# Fitting a nanobody to ribosomal protein bS18

A surface that mixes leucines and prolines with charged side chains and accessible backbone poses a difficult chemical problem. A binder must cover the nonpolar atoms closely while giving any polar group it buries a partner in place of water. The site studied here, formed by helices and loops of the bacterial small ribosomal subunit protein bS18, was such a surface.

Target sequence: MQKKRKPRKLPPVKTNDPFVKAGTQPTYKQPEELAPYLSDRGKIMPKSRTGLTAKTQRRLAREVKRARHLALLPFVSGQR

Starting nanobody (VHH) sequence: QVQLVESGGGLVQAGGSLRLSCAASGRIPSDTSFGWFRQAPGKERDIVAAIRWSSGTTYYADSVKGRFTISRDNAKNTVYLQMNSLKPEDTAVYYCNAFGYNRSSGKFESSWGQGTQVTVSS

Here is the predicted structure of the unmutated complex.
Amino acid sequence: MQKKRKPRKLPPVKTNDPFVKAGTQPTYKQPEELAPYLSDRGKIMPKSRTGLTAKTQRRLAREVKRARHLALLPFVSGQR
Amino acid sequence: QVQLVESGGGLVQAGGSLRLSCAASGRIPSDTSFGWFRQAPGKERDIVAAIRWSSGTTYYADSVKGRFTISRDNAKNTVYLQMNSLKPEDTAVYYCNAFGYNRSSGKFESSWGQGTQVTVSS
């Protein structure tokens, strides 16, 4: 077993917007929709990492901020 | 991943009270948020109340303020929703959600309970 192809795609760079594909928008009412776009410190990942359209990225930012104010998403250390 | 079991639902007359419980398995990370949501037939699931586990900070939807109280019992790993002055429009399946960072998986995770039916008759 000598030769291995390098099958690995570059992980977590998202190249498509699943919300656009589904005809939906991210919502705090489905916290699992927000989870993939949060860093380990609970901050919103930059658009270059999320692969979301600009419109979806702005909506995500609003819904995450809303979730924090609704006590649905904890504030992380150092979060204003 | 935290597992959640709701209980305390049932049939009650308008003006009555019920207390819902959401029991969580294992240790709850301090940054975990718990939320009660409800879904009436043909409607979207909607927030009712939420609480941050560590701080006890709460939120209430306008439709339930003054009637519902969310609380926690750290020793029992349980979140409660005390529902007073119930109205027929409160009829729904009530779901508990836990959302927080799971250190073992290295990711934020959302967990839902199975739901408990609340029916308020006039």

All structures and binding effects described here were computed, not measured. Residues are numbered sequentially along each chain, without an antibody numbering scheme.

The starting nanobody met the target with its three variable loops, CDR1 to CDR3, and part of its framework. A script chose the substitutions, and each variant was built on and compared with the baseline, meaning the best design up to that point.

## Tyr59 to Ile

Changing Tyr59 to Ile in CDR2 greatly reduced predicted binding. Tyrosine had rested against target Leu70, and isoleucine kept that contact while adding target Ala71. The contacts did not explain the loss, although a side chain that branches next to the backbone may have fitted poorly here.

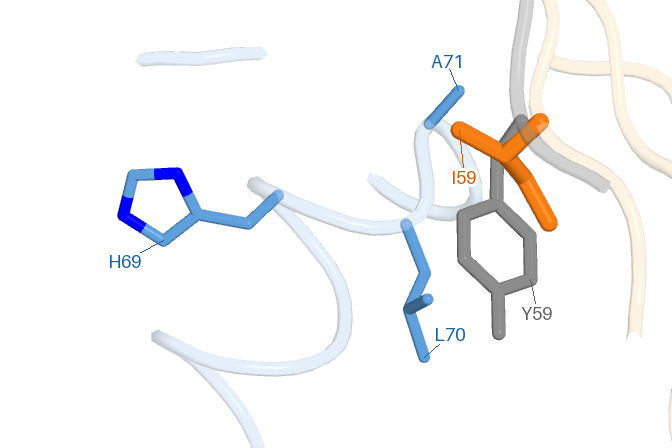
Tyr59 to Ile, with the old side chain in gray, the new one in orange and target His69, Leu70 and Ala71 in blue. Here and below, any dashes link polar atoms that lie close in one sampled model; the discussion ignores those that don't recur across predictions.

## Tyr101 to Asn

The CDR3 variant Tyr101 to Asn was inferior by the score. The ring had packed against target Asp40, whereas asparagine hydrogen-bonded to that residue's backbone. Nearby, binder Phe108 lost target Ala35, and binder Ser110 lost both its contact with target Pro31 and its hydrogen bond to Glu32. The new bond apparently could not offset this loosening.

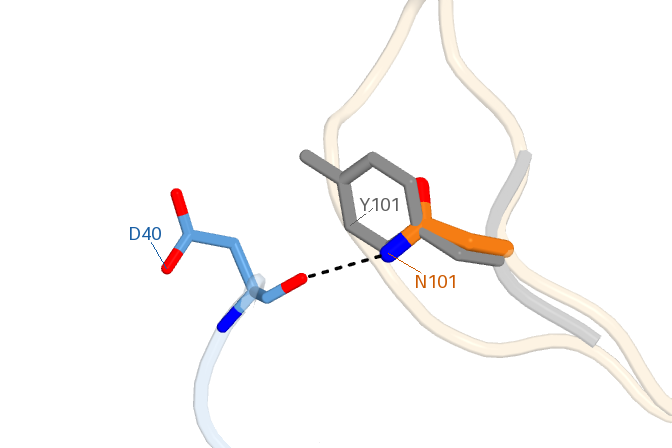
Tyr101 to Asn beside target Asp40.

## Ala50 to Leu

With Ala50 to Leu in CDR2, predicted binding was sharply reduced. Alanine's methyl group had fitted against target Ala71 and Leu72, but the leucine variant could not be placed reliably on the target. The space was probably too shallow for a larger side chain.

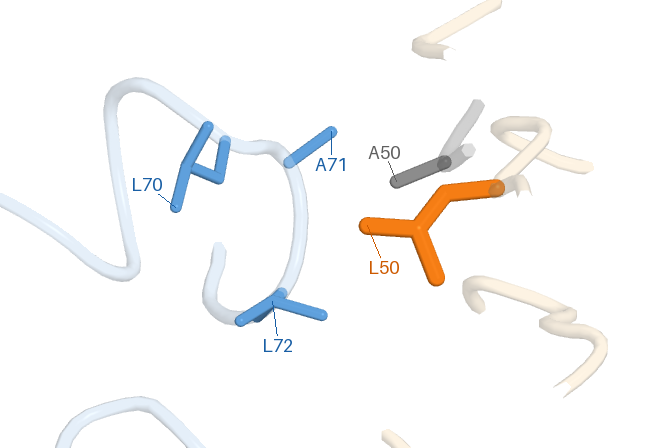
Ala50 to Leu near target Leu70, Ala71 and Leu72.

## Ser110 to Leu

Ser110 to Leu, in CDR3, was far inferior by the score. Serine had touched target Pro31 and Glu32 and hydrogen-bonded to the glutamate. No dependable arrangement emerged for the variant, so the cause could only be inferred: leucine added bulk and removed a polar partner beside an acidic residue.

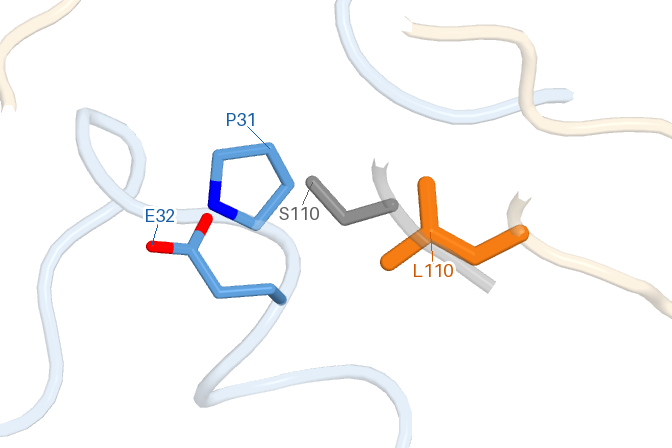
Ser110 to Leu with target Pro31 and Glu32.

## Phe99 to Tyr

Predicted binding was greatly reduced by Phe99 to Tyr in CDR3. Phenylalanine had sat among target Pro31, Ala35, Leu38 and Leu73, and with tyrosine the complex became uncertain. The two residues differ only by a hydroxyl, which may have found neither room nor a hydrogen-bond partner in this nonpolar patch.

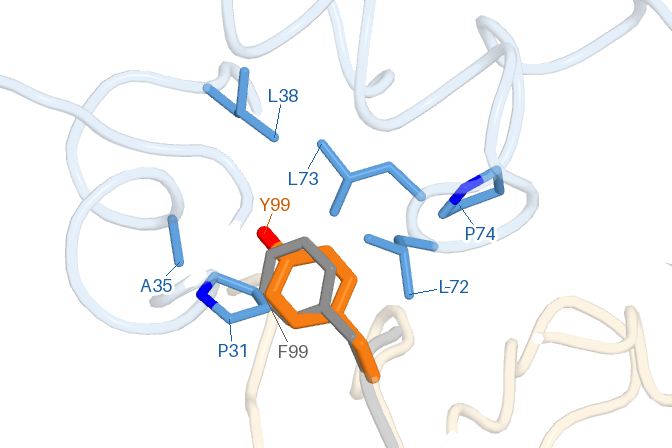
Phe99 to Tyr among target Pro31, Ala35, Leu38 and Leu73.

## Tyr59 to Ser

Substituting Tyr59 to Ser in CDR2 left predicted binding essentially unchanged, and the baseline kept tyrosine. Serine still touched target Leu70 and added a hydrogen bond to its backbone, perhaps compensating for the missing ring. Since serine was tolerated, the earlier isoleucine result was unlikely to reflect loss of the ring alone.

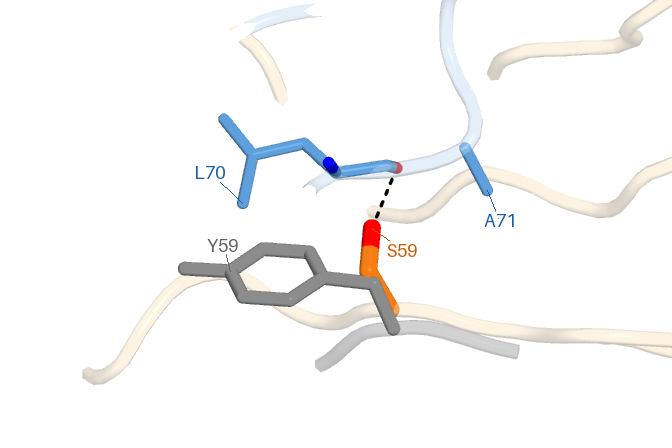
Tyr59 to Ser beside target Leu70 and Ala71.

## Gly35 to Phe

The CDR1 substitution Gly35 to Phe gave a variant far inferior by the score. Glycine had only grazed target Leu72, and the phenylalanine variant had no trustworthy binding orientation. Sparse contact need not mean spare room, and the ring may have crowded either the target or neighboring binder residues.

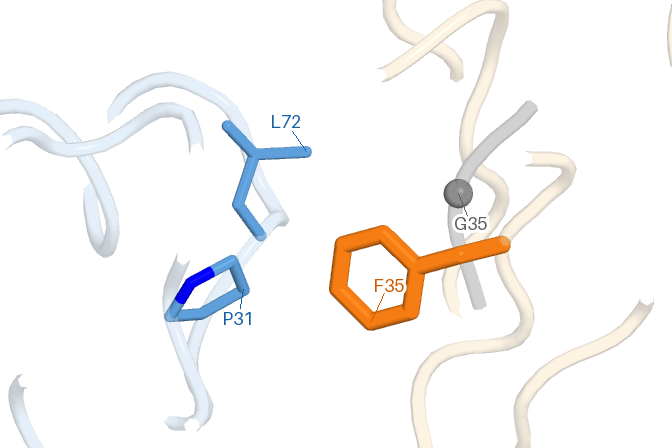
Gly35 to Phe near target Pro31 and Leu72.

## Phe108 to Leu

Phe108 to Leu in CDR3 reduced predicted binding. The ring had spanned target Ala35, Leu38, Asp40, Gly42 and Leu73, while leucine reached only Leu38 and Pro74. The framework contacts also shifted: binder Phe37 traded target Lys29 and Leu72 for Pro31, and binder Asp46 lost its salt bridge to target Lys29. New hydrogen bonds from binder Ser33 and Arg45 seemingly did not make up for the smaller covered area.

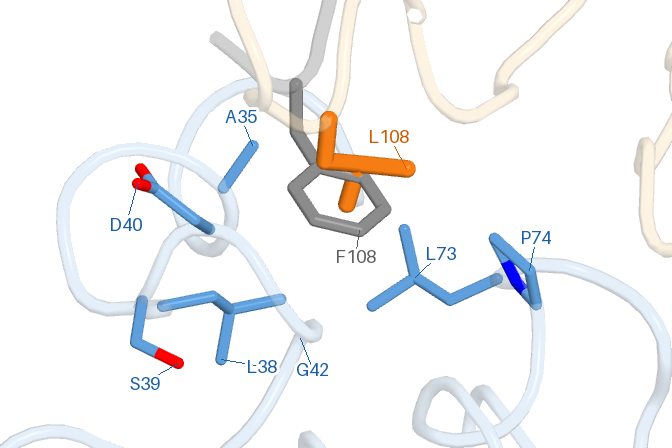
Phe108 to Leu with target Ala35, Leu38, Asp40, Gly42, Leu73 and Pro74.

## Tyr101 to Ser

By the score, Tyr101 to Ser in CDR3 was inferior to the baseline. Tyrosine's packing on target Asp40 disappeared, and serine made no lasting contact. Binder Arg45 gained a salt bridge to target Glu32, but binder Ser110 lost its hydrogen bond there, and binder Phe108 again left target Ala35. Like asparagine, serine may have been too small for this position.

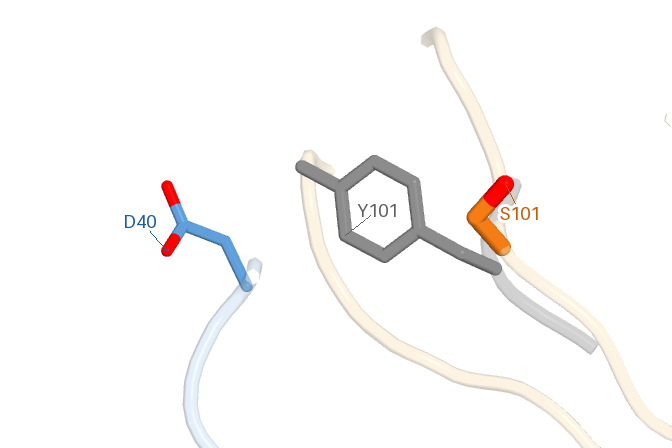
Tyr101 to Ser near target Asp40.

## Ser110 to Lys

Ser110 to Lys in CDR3 strongly reduced predicted binding. Lysine touched target Glu32 but formed no salt bridge, and serine's hydrogen bond and contact with target Pro31 were gone. Although binder Tyr101 gained target Arg41 and Ser77, binder Phe99 and Phe108 lost target Leu38 and Ala35, respectively. The long chain probably disturbed the loop's fit despite its complementary charge.

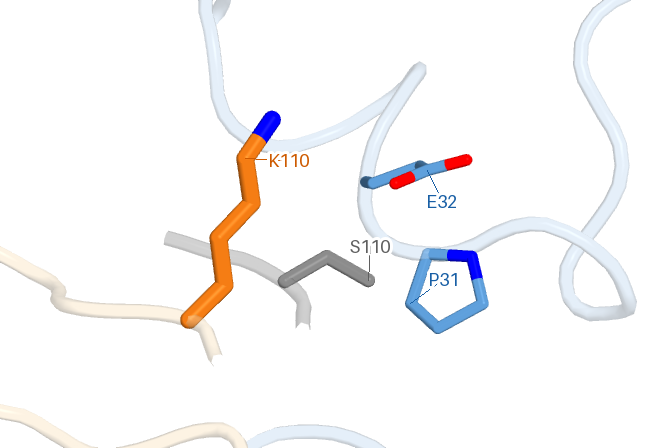
Ser110 to Lys beside target Pro31 and Glu32.

## Tyr101 to Arg

The CDR3 variant Tyr101 to Arg was about level with the baseline by the score and was not retained. A hydrogen bond to the backbone of target Asp40 replaced the ring's packing. As with asparagine, binder Phe108 lost target Ala35 and binder Ser110 lost its bond to target Glu32. The contacts thus hardly explained why arginine fared better, though its larger size may have helped.

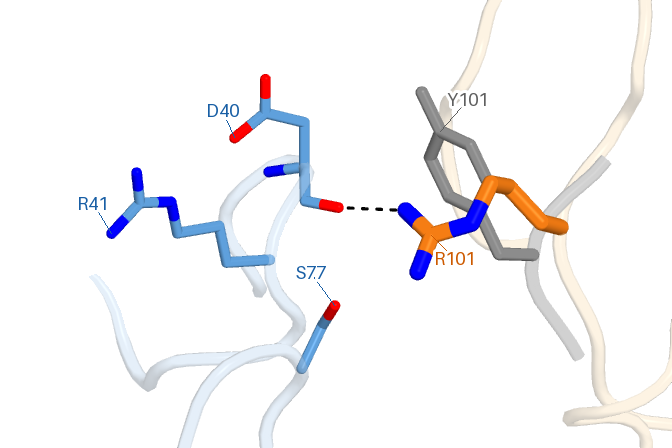
Tyr101 to Arg with target Asp40, Arg41 and Ser77.

## Ser33 to Gly

Changing Ser33 to Gly in CDR1 improved predicted binding, and this variant became the baseline. Serine had hydrogen-bonded to the backbone of target Ala71 and packed against Leu72, whereas glycine only brushed them.

Binder Arg52 moved its hydrogen bonds from the backbone of target Arg68 and Leu73 to that of Ala71 and Leu72. Binder Ile47 gained target Leu70, while binder Ala50 lost target Leu72. Removing the side chain plausibly let its neighbors settle better, with arginine taking over as partner to the Ala71 backbone.

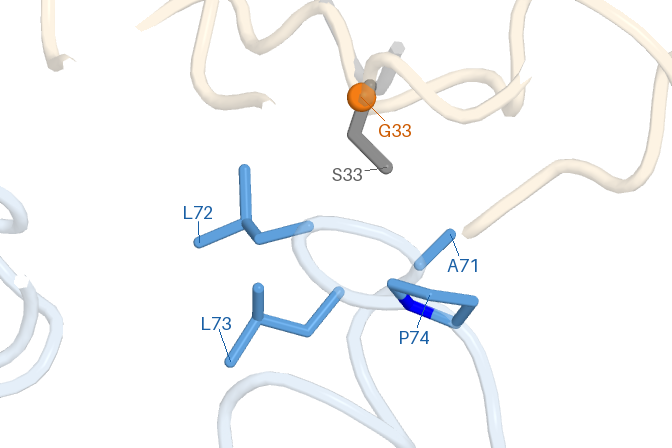
Ser33 to Gly alongside target Ala71, Leu72, Leu73 and Pro74.

## Ile51 to Thr

Predicted binding was practically unchanged by Ile51 to Thr in CDR2, so isoleucine stayed. Both residues made only glancing contact with target Ala71, and binder Phe108 picked up target Asp40 without evident benefit. This side chain seemed to contribute little to the interface.

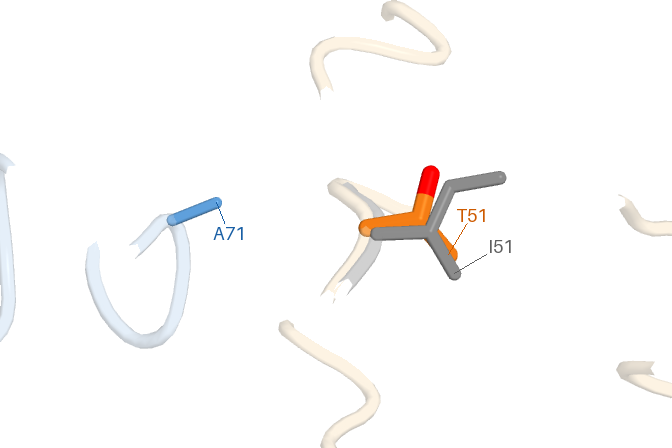
Ile51 to Thr near target Ala71.

## Phe99 to Arg

Phe99 to Arg in CDR3 proved far inferior by the score. In this baseline the ring had lain against target Pro31, Ala35 and Leu73, and with arginine no convincing complex was obtained. Burying a charge there would be expected to be costly, consistent with the response to tyrosine's hydroxyl.

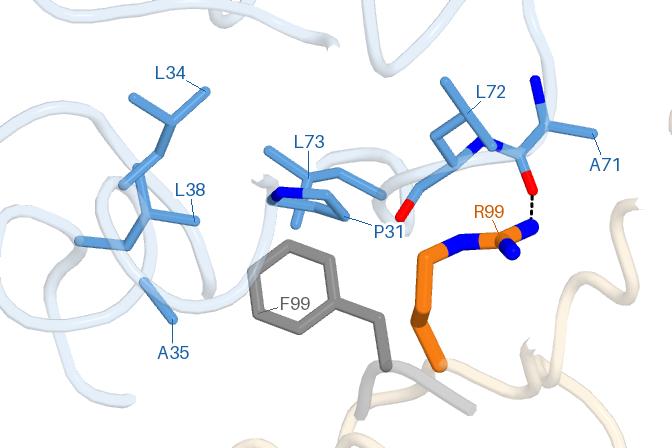
Phe99 to Arg among target Pro31, Ala35, Leu38 and Leu73.

## Arg52 to Tyr

The CDR2 substitution Arg52 to Tyr greatly reduced predicted binding. Arginine had hydrogen-bonded to the backbone of target Ala71 and Leu72 while lying against Ala71, Leu73 and Pro74. The variant's position on the target was unresolved. A rigid phenol presumably could not imitate a flexible chain tipped with several hydrogen-bond donors.

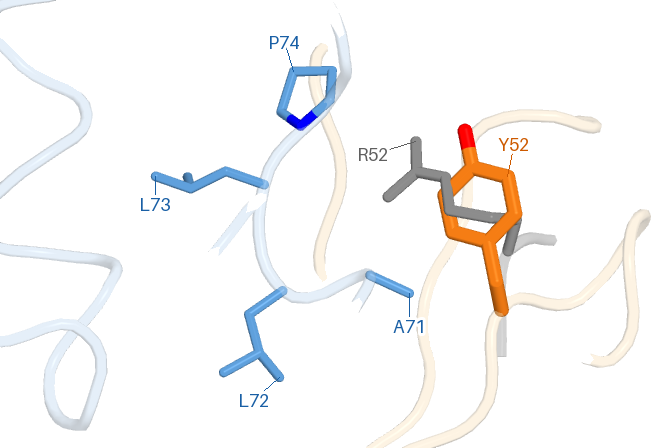
Arg52 to Tyr beside target Ala71, Leu72, Leu73 and Pro74.

## Ser110 to Leu with Gly33 present

On the Gly33 baseline, Ser110 to Leu in CDR3 was again far inferior by the score. This time the complex could be modelled, and leucine touched target Pro31 and Glu32 without serine's hydrogen bond. Binder Arg45 gained a salt bridge to target Glu32, but binder Glu44 lost one to target Lys29, and binder Phe108 lost target Ala35. Together with the lysine variant, this suggested a need for a small polar residue.

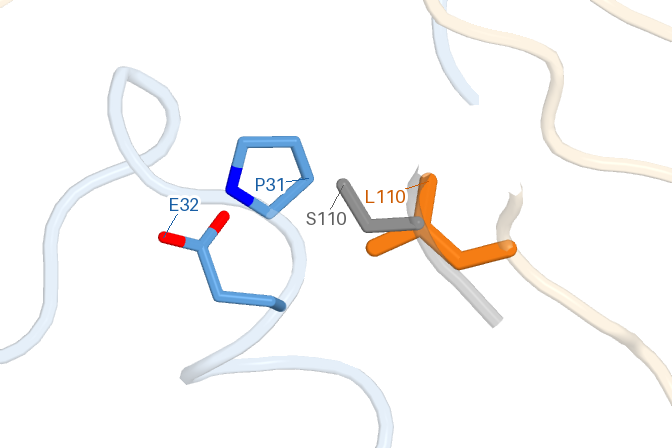
Ser110 to Leu shown with target Pro31 and Glu32.

## Phe108 to Trp

The CDR3 variant Phe108 to Trp was superior by the score and became the baseline, carrying Gly33 with it. Tryptophan kept phenylalanine's contacts with target Ala35, Leu38, Gly42 and Leu73, reached Pro74 and hydrogen-bonded to the backbone of Ser39. Binder Phe99 also regained target Leu38. The indole appeared to suit this mixed surface by offering both a broad nonpolar face and an NH donor.

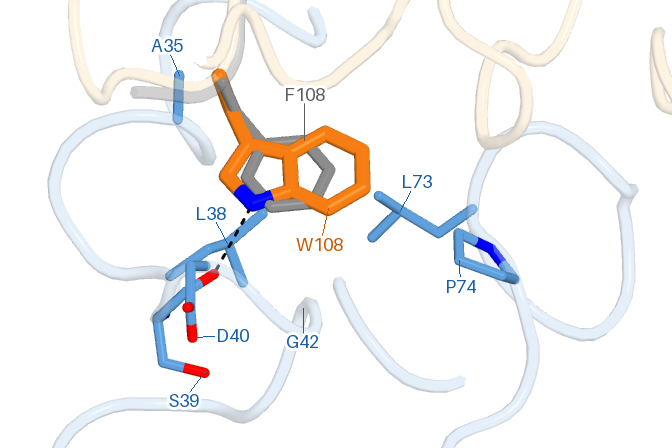
Phe108 to Trp among target Ala35, Leu38, Ser39, Gly42, Leu73 and Pro74.

## Tyr101 to His

With Tyr101 to His in CDR3, predicted binding was about the same, and tyrosine was kept. Histidine preserved the packing on target Asp40 and added a hydrogen bond to its backbone. As with asparagine and arginine, forming that bond brought no net gain, perhaps because water served the backbone equally well.

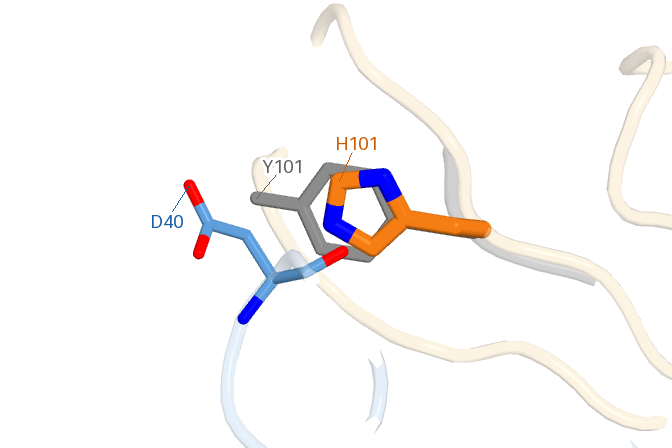
Tyr101 to His beside target Asp40.

## Trp108 to Val

Trp108 to Val in CDR3 sharply reduced predicted binding. Valine retained target Ala35 and Leu38 but lost Gly42, Leu73, Pro74 and the bond to Ser39. Binder Phe99 traded target Leu38 for Leu72, and binder Ser110 lost its hydrogen bond to target Glu32. Like leucine, valine seemed too small to span the patch.

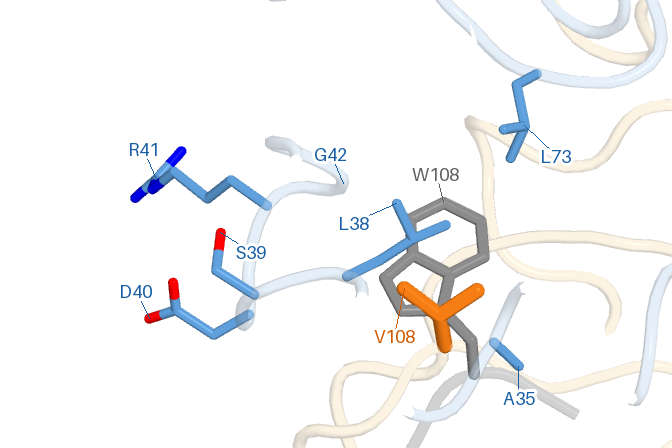
Trp108 to Val with target Ala35, Leu38, Ser39, Gly42 and Leu73.

## The final design

The best design combined Ser33 to Gly with Phe108 to Trp. It was far superior to the starting nanobody by the score, and its interface was predicted with confidence.

Final sequence: QVQLVESGGGLVQAGGSLRLSCAASGRIPSDTGFGWFRQAPGKERDIVAAIRWSSGTTYYADSVKGRFTISRDNAKNTVYLQMNSLKPEDTAVYYCNAFGYNRSSGKWESSWGQGTQVTVSS

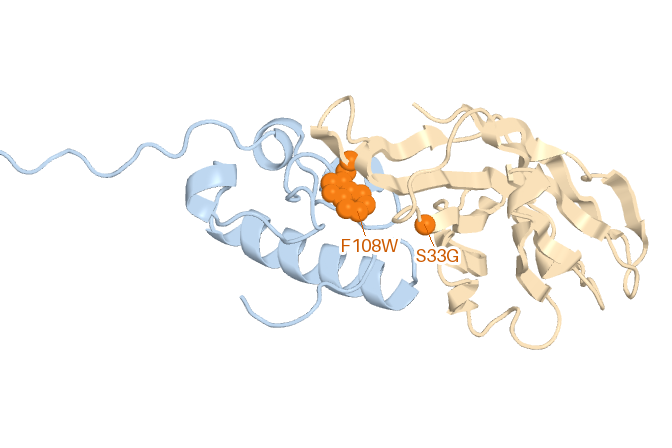
The final complex, with the target in pale blue, the binder in pale orange and the substituted positions, Gly33 and Trp108, as orange spheres.

## What this target wants from a binder

The predictions favored aromatic CDR3 residues over the target's nonpolar patch around Ala35, Leu38 and Leu73. Binder position 99 did best with phenylalanine, free of hydroxyl or charge, and position 108 with tryptophan, which also reached the target backbone.

Around this core, the models favored well-placed polar partners: binder Arg52 for the backbone of target Ala71 and Leu72, and the small Ser110 for target Glu32. In the final model, binder Trp112 also bonded to that glutamate, Glu44 and Asp46 paired with target Lys29, and binder Phe37 and Ile47 covered target Leu72, though none of these framework residues was varied.

The smallest residues tried were preferred at binder positions 33, 35 and 50. Position 101 accepted tyrosine, histidine or arginine, position 59 tyrosine or serine, and position 51 isoleucine or threonine. The predictions argued against bulk at 35 and 50, tyrosine at 52, isoleucine at 59, polar groups at 99, short polar residues at 101, smaller aliphatic residues at 108 and longer side chains at 110.